# Nanobody mutations against a MafI family immunity protein

Target, a bacterial MafI family immunity protein: MLKNSNIRLVKVIIDLAIFLEFTSEELLNPDSAIETMEQMAAELQLLNDDEKQEVIKLFQDLSDNYTGEAYDYVKGLPEFLGLI

Starting nanobody binder, numbered sequentially along the chain: QVQLVESGGGSVQAGGSLRLSCAASGSISGIRAMGWFRQAPGKEREGVAALKTSDGSTYYANSVKGRFTVSLDNAKNTVYLQMNSLKPEDTALYYCAAGYMFRGALEHDSQYQYWGQGTQVTVSA

Here is the predicted structure of the unmutated complex.
């Protein structure tokens, strides 16, 4: 139960991060997208070391569900978000 | 965790050519954008060229389109800026940058996480 909710939450974070990068600039202002990513990173960096390692593993496990450009982007998210 | 080192700057007369290099090292996995920016004295830093690492697509500021070419050597993790038909207004400090998002890569320097120290290009009349 706790493990499944963490998987769902990390999936949501990934899909939001994808939205911020891949949505057209006409629909989403680049500065707003960048600022939102920075805010997400700041919150995730409040996790303790053990919690960060759990989240990193979930990013890695879930990355296999993505393909093409999205896969490459998701593989880089832990470093981009400051978890690594 | 990414280090960028520019080289190839110098002085040249108008109409001449220069080739800038930017060697990337460290944890480059996940980098989606490589870009070149420049800043002339008293002016804001501006985007010159950007390259999307996923497919090699290139994008240029209107002021350099047709004269400058950005390219990537994946084997050496080095991005190049070939500058032809140089003009005095191209005089600036040129920076290499790398980021995890490609969004706004040409217009928005704030999306780049890593920056080189810059290499000077001077074009005399």
């Amino acid at each position: 139960m706790l493990k499944n909710s963490n998987i769902r939450l990390v999936k949501v974070i990934i899909d939001l991060a994808i939205f911020l990068e891949f949505t057209s600039e006409e629909l989403l202002n680049p500065d707003s997208a960048i600022e939102t990513m920075e805010q997400m990173a700041a919150e995730l960096q409040l996790l303790n070391d053990d919690e960060k390692q759990e989240v990193i593993k979930l990013f890695q496990d879930l990355s296999d569900n993505y393909t093409g450009e999205a896969y490459d982007y998701v593989k880089g998210l832990p470093e981009f978000l400051g978890l690594i | 965790q990414v280090q960028l080192v520019e080289s190839g700057g110098g002085s040249v007369q108008a109409g001449g050519s220069l080739r800038l290099s930017c060697a990337a090292s460290g944890s480059i996995s996940g980098i989606r954008a490589m870009g070149w920016f420049r800043q002339a004295p008293g002016k804001e830093r501006e985007g010159v060229a950007a390259l999307k690492t996923s497919d090699g697509s290139t994008y240029y500021a209107n002021s350099v389109k047709g004269r400058f070419t950005v390219s990537l050597d994946n084997a050496k993790n080095t991005v190049y800026l070939q500058m032809n038909s140089l003009k005095p207004e191209d005089t600036a400090l040129y920076y290499c940058a790398a980021g995890y998002m490609f969004r706004g890569a040409l217009e928005h320097d704030s999306q780049y996480q890593y920056w080189g120290q810059g290499t000077q290009v001077t074009v005399s009349a």

All structures and binding effects described here are predicted by computation, not measured in experiments.

## CDR3 and the neighboring loops

Design 1 takes the starting nanobody as its template and mutates M to R at position 101 and H to Y at position 108, both in CDR3. M101 packs against target L20, E21, M37 and F80, while H108 rests on target P30 and hydrogen-bonds to D31. The pair is predicted to destabilize the complex, and no reliable binding pose emerges. A charge in the largely nonpolar site around position 101 may be costly, though the tyrosine could also be responsible.

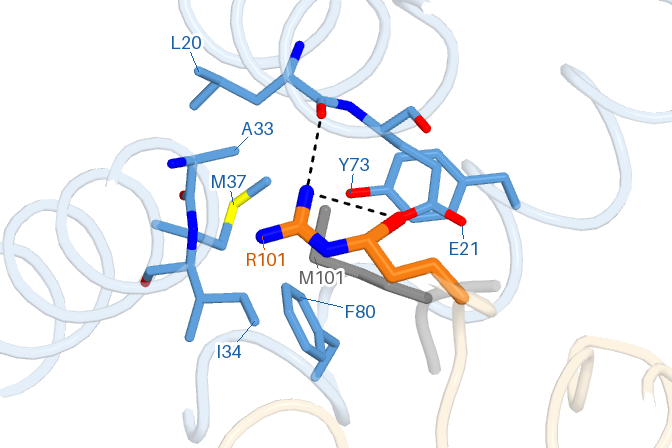
M to R at position 101 near target L20, E21, M37 and F80, with the old side chain gray, the new one orange and target residues blue. Dashes in these pictures mark polar contacts in a single prediction; some don't hold up in repeat predictions, and the text doesn't count them.

Design 2 combines S to W at position 54 in CDR2 with Y to E at position 114 in CDR3. S54 packs against and hydrogen-bonds to target E69, and Y114 grazes target E79. The prediction is a less stable complex, with the binder's placement uncertain. Tryptophan may crowd E69, or the new glutamate may repel E79.

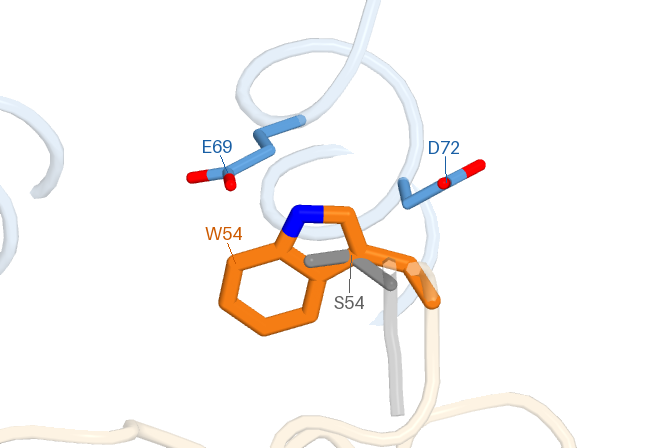
S to W at position 54, overlaid on the template's pose, with target E69 and D72.

Design 3 mutates F to L at position 102 in CDR3, where the binder's backbone hydrogen-bonds to target E21. Predicted stability is essentially unchanged, and the template stays. L102 keeps that bond, suggesting that the aromatic ring is dispensable. Elsewhere, binder S110 gains a hydrogen bond to target D31, while binder R32 loses its packing on E21 and F22, and S54 its hydrogen bond to E69.

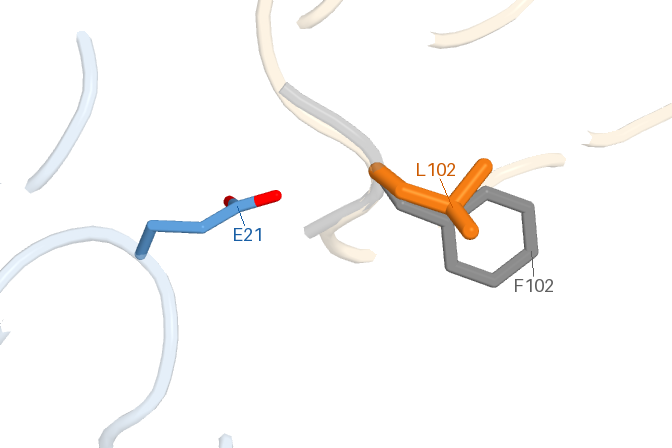
F to L at position 102, beside target E21.

Design 4 introduces S to D at position 29 in CDR1 and S to T at position 110 in CDR3. These serines only brush target E79 and I34, respectively. The mutations are predicted to stabilize the complex, and both enter the template. D29 has no lasting target contact, T110 lightly touches target I34 and E38, and binder M101 gains packing on target A33. Such small contact changes do not clearly explain the gain or assign it to either mutation.

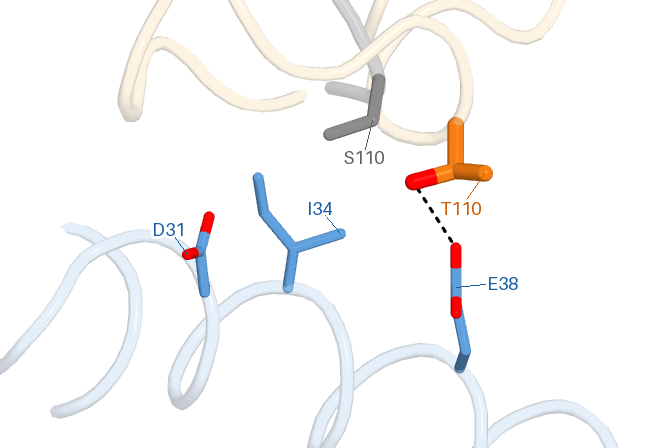
S to T at position 110, with target D31, I34 and E38.

## Positions 100 to 102 and the surrounding contacts

Design 5 mutates Y to H at position 100 in CDR3. Y100 lies against target E79 and F80 and hydrogen-bonds to E79. Strong destabilization is predicted, with no dependable pose. In this template, the smaller ring may be unable to replace the tyrosine's packing.

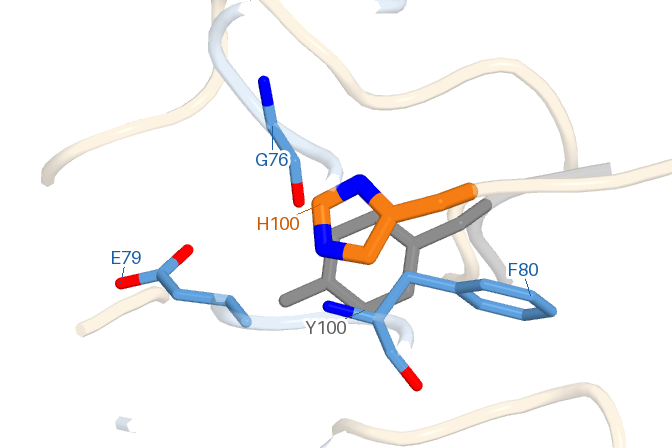
Y to H at position 100, with target G76, E79 and F80.

Design 6 mutates M to V at position 101, where methionine reaches target L20, E21, A33, I34, M37 and F80. This is predicted to destabilize the complex greatly, and the binding arrangement is unresolved. Valine is also nonpolar but shorter, so it may leave too much of this broad site uncovered in the current template.

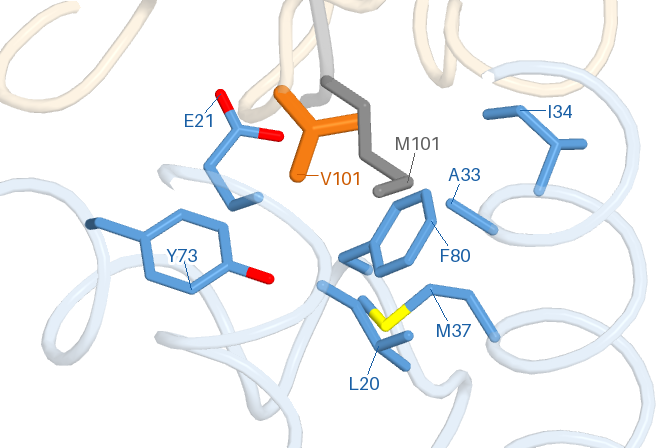
M to V at position 101, among target L20, E21, A33, I34, M37 and F80.

Design 7 pairs S to F at position 54 with Y to F at position 114. S54 hydrogen-bonds to target E69, and Y114 sits at the edge of contact with target E79. The complex is predicted to be far less stable and lacks a well-defined pose. Both mutations remove a hydroxyl near a target carboxylate, and F54 adds bulk, so either could account for the loss.

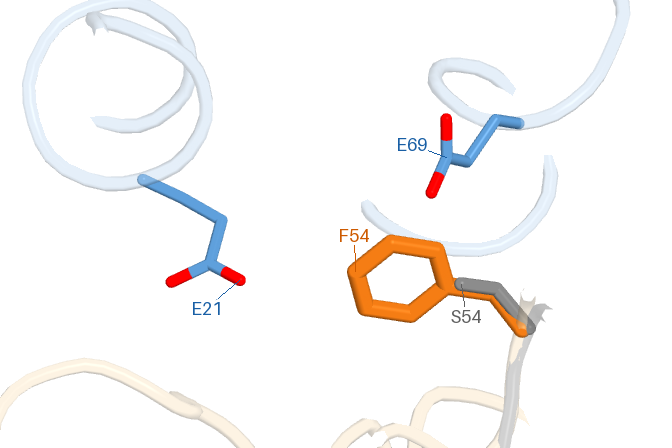
S to F at position 54, with target E21 and E69.

Design 8 makes the mutations S to H at position 27 in CDR1 and F to R at position 102. S27 skims target E79, and F102 binds target E21 through its backbone. Together they are predicted to destabilize the complex severely. Without a trustworthy pose the cause is unclear, but adding positive charge near acidic target residues is evidently no guarantee of a predicted gain.

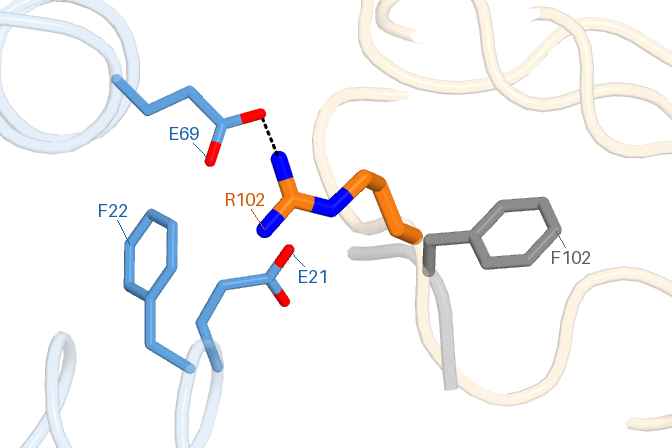
F to R at position 102, with target E21, F22 and E69.

Design 9 mutates Y to K at position 100, replacing the ring that contacts target E79 and F80. Predicted stability falls sharply, and no pose can be assigned with confidence. Lysine could in principle pair with E79, but its flexible chain probably packs less well here than a flat ring.

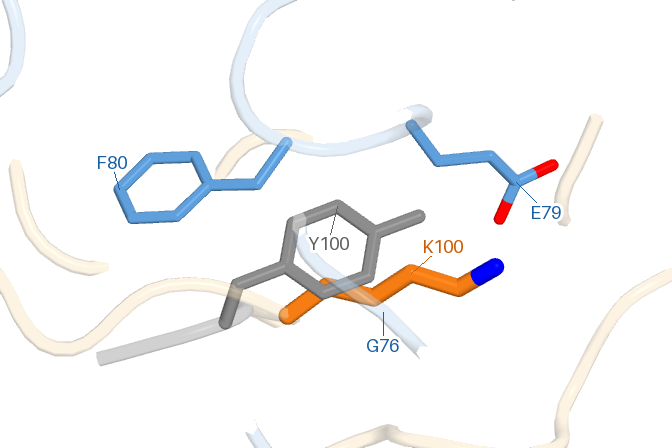
Y to K at position 100, overlaid on the template's pose, with target G76, E79 and F80.

## The surface around target I34, M37 and F80

Design 10 mutates Q to P at position 111 in CDR3, where glutamine packs against target I34. The mutation is predicted to stabilize the complex and is carried forward. P111 still touches I34, but other contacts shift. Binder Y100 gains packing on target G76, and binder R103 gains packing on A33 and a backbone hydrogen bond to E21. Binder M101 loses contact with L20, E21 and A33. Proline restricts the backbone and may hold the loop in a shape that fits better.

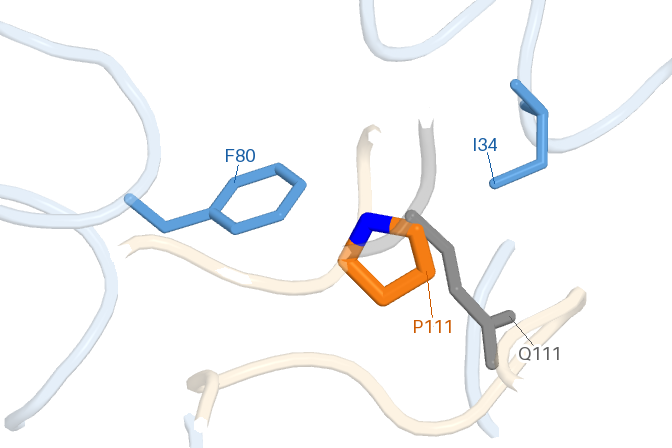
Q to P at position 111, with target I34 and F80.

Design 11 combines Y to K at position 59 in CDR2 with M to V at position 101. Y59 has no persistent target contact, and M101 now packs against target I34, M37 and F80. A more stable complex is predicted, so this design becomes the template. K59 forms a salt bridge with target E25, and V101 retains M37 and F80. Binder R103 gains contact with M37, and T110 with F80. Unlike in design 6, valine replaces a methionine with an already reduced footprint, so shortening it may cost less. The new salt bridge may also offset a remaining cost, and the two mutations cannot be credited separately.

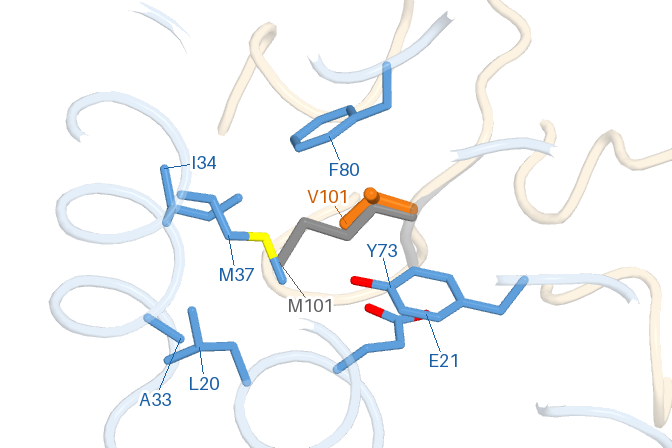
M to V at position 101, with target L20, E21, A33, I34, M37 and F80.

Design 12 mutates Y to H at position 100. In this template, Y100 packs against target G76, E79 and F80 without hydrogen-bonding to E79. The change is predicted to stabilize the complex and is retained. H100 gives up F80, keeps G76 and E79, and hydrogen-bonds to E79. The gain comes even though binder K52 loses its salt bridge with target E69, R103 loses contact with M37, and binder E107 approaches the like-charged D31. The contrast with design 5 points to context: the loop now carries P111 and V101, and T110 touches F80, perhaps making the larger ring less necessary.

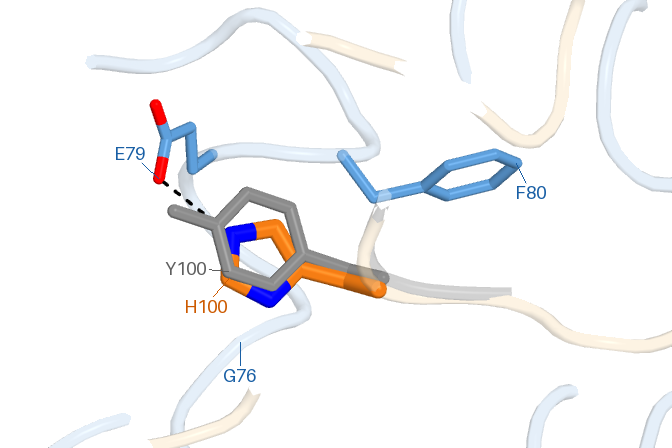
Y to H at position 100, beside target G76, E79 and F80.

## Contacts with target E21, E69 and E79

Design 13 mutates R to L at position 32 in CDR1. R32 packs against target E21, F22 and Y73 and forms salt bridges with E21 and E69. A large loss of stability is predicted. L32 touches only Y73, and a restored salt bridge from binder K52 to E69 does not compensate. The site appears to need arginine's reach and positive charge.

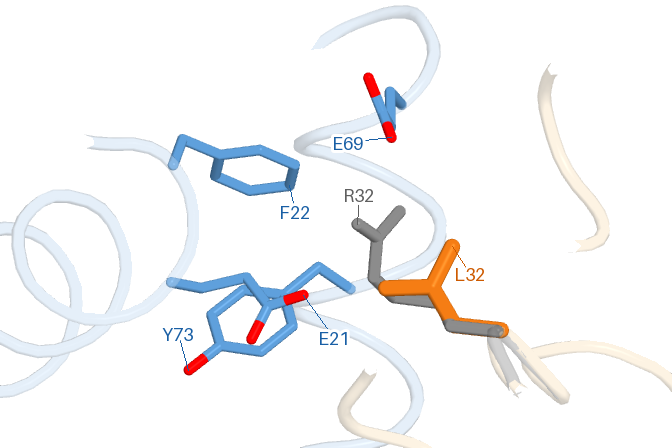
R to L at position 32, with target E21, F22, E69 and Y73.

Design 14 introduces S to E at position 54 and R to D at position 103 in CDR3. S54 hydrogen-bonds to target E69. R103 hydrogen-bonds to the backbone of target L20, E21 and T23 and packs against E21, P30 and A33. The pair is predicted to destabilize the complex heavily, leaving no credible pose. Aspartate cannot donate side-chain hydrogen bonds as arginine does, and E54 would place like charge beside E69, so both may contribute.

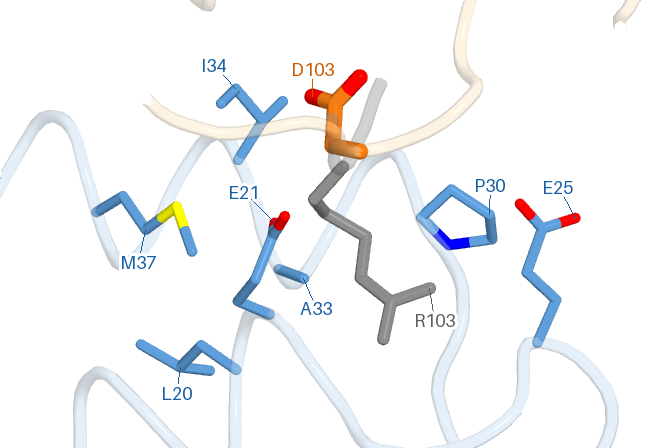
R to D at position 103, overlaid on the template's pose, with target L20, E21, P30 and A33.

Design 15 mutates H to Y at position 100 and F to N at position 102. H100 contacts target G76 and hydrogen-bonds to E79, while the F102 backbone bonds to target E21. The predicted effect is destabilizing. Both new residues preserve these contacts, although binder Y114 stops packing on E79. The E79 hydrogen bond is therefore not unique to histidine. The loss may reflect undoing design 12, placing a polar residue at position 102, or both.

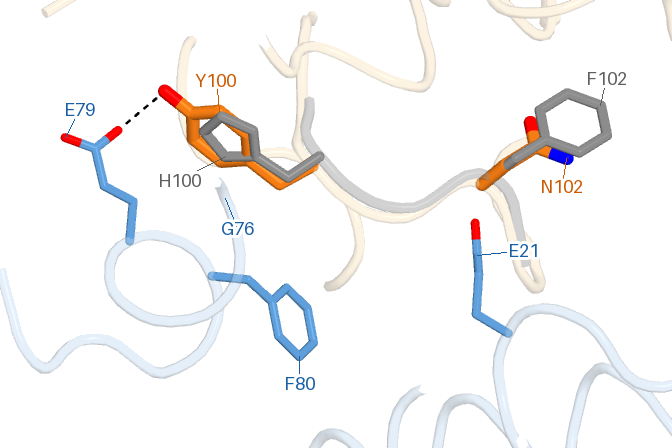
H to Y at position 100 and F to N at position 102, with target E21, G76, E79 and F80.

Design 16 combines R to Q at position 32 with Y to I at position 114. R32 bridges target E21 and E69, and Y114 now packs against and hydrogen-bonds to target E79. The complex is predicted to be much less stable. Q32 keeps only target Y73, and I114 has no sustained contact. The resemblance to design 13 suggests that losing arginine is a major cause, though I114 may add to it.

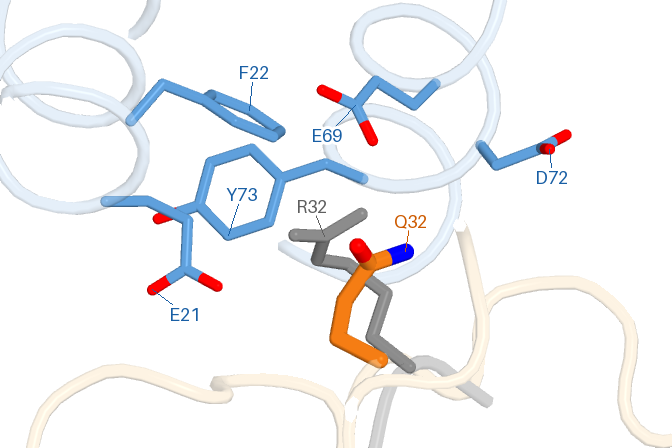
R to Q at position 32, with target E21, F22, E69 and Y73.

## What the target wants from a binder

Design 12 is the best overall, with a confidently modelled interface and a complex predicted to be far more stable than the starting one. It carries D29, K59, H100, V101, T110 and P111.

Final nanobody: QVQLVESGGGSVQAGGSLRLSCAASGSIDGIRAMGWFRQAPGKEREGVAALKTSDGSTKYANSVKGRFTVSLDNAKNTVYLQMNSLKPEDTALYYCAAGHVFRGALEHDTPYQYWGQGTQVTVSA

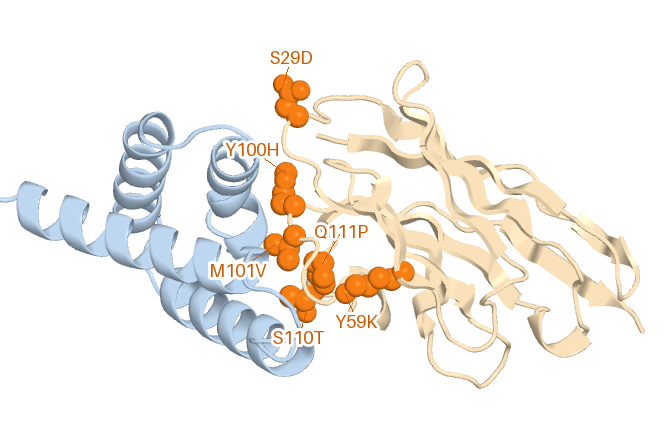
The final complex, with the target pale blue, the binder pale orange and side chains that differ from the start as orange spheres.

The predictions favor positive charges and hydrogen-bond donors precisely placed against the target's acidic residues. The clearest case is binder R32, between target E21 and E69. Binder R103 grips the target backbone at L20, E21 and T23, and K59 reaches E25. Binder S54 serves target E69, H108 serves D31, T110 serves E38, and Y114 serves E79, although these and the residues at 59 and 103 are only varied alongside other mutations.

For the target's nonpolar I34, M37 and F80, the predictions favor close packing by binder V101, T110 and P111, with Q113 also against F80. Position 100 suits a ring that can hydrogen-bond to E79, and position 102 accepts either F or L. H100 and V101 appear in favored designs only once P111 is present, so they should not be assumed to transfer to other templates.

The predictions argue against neutral replacements for R32 and against lysine at position 100. Less conclusively, since the mutations come in pairs, they also disfavor bulky or acidic residues at 54, arginine at 101, polar or charged residues at 102, aspartate at 103 and replacement of Y114.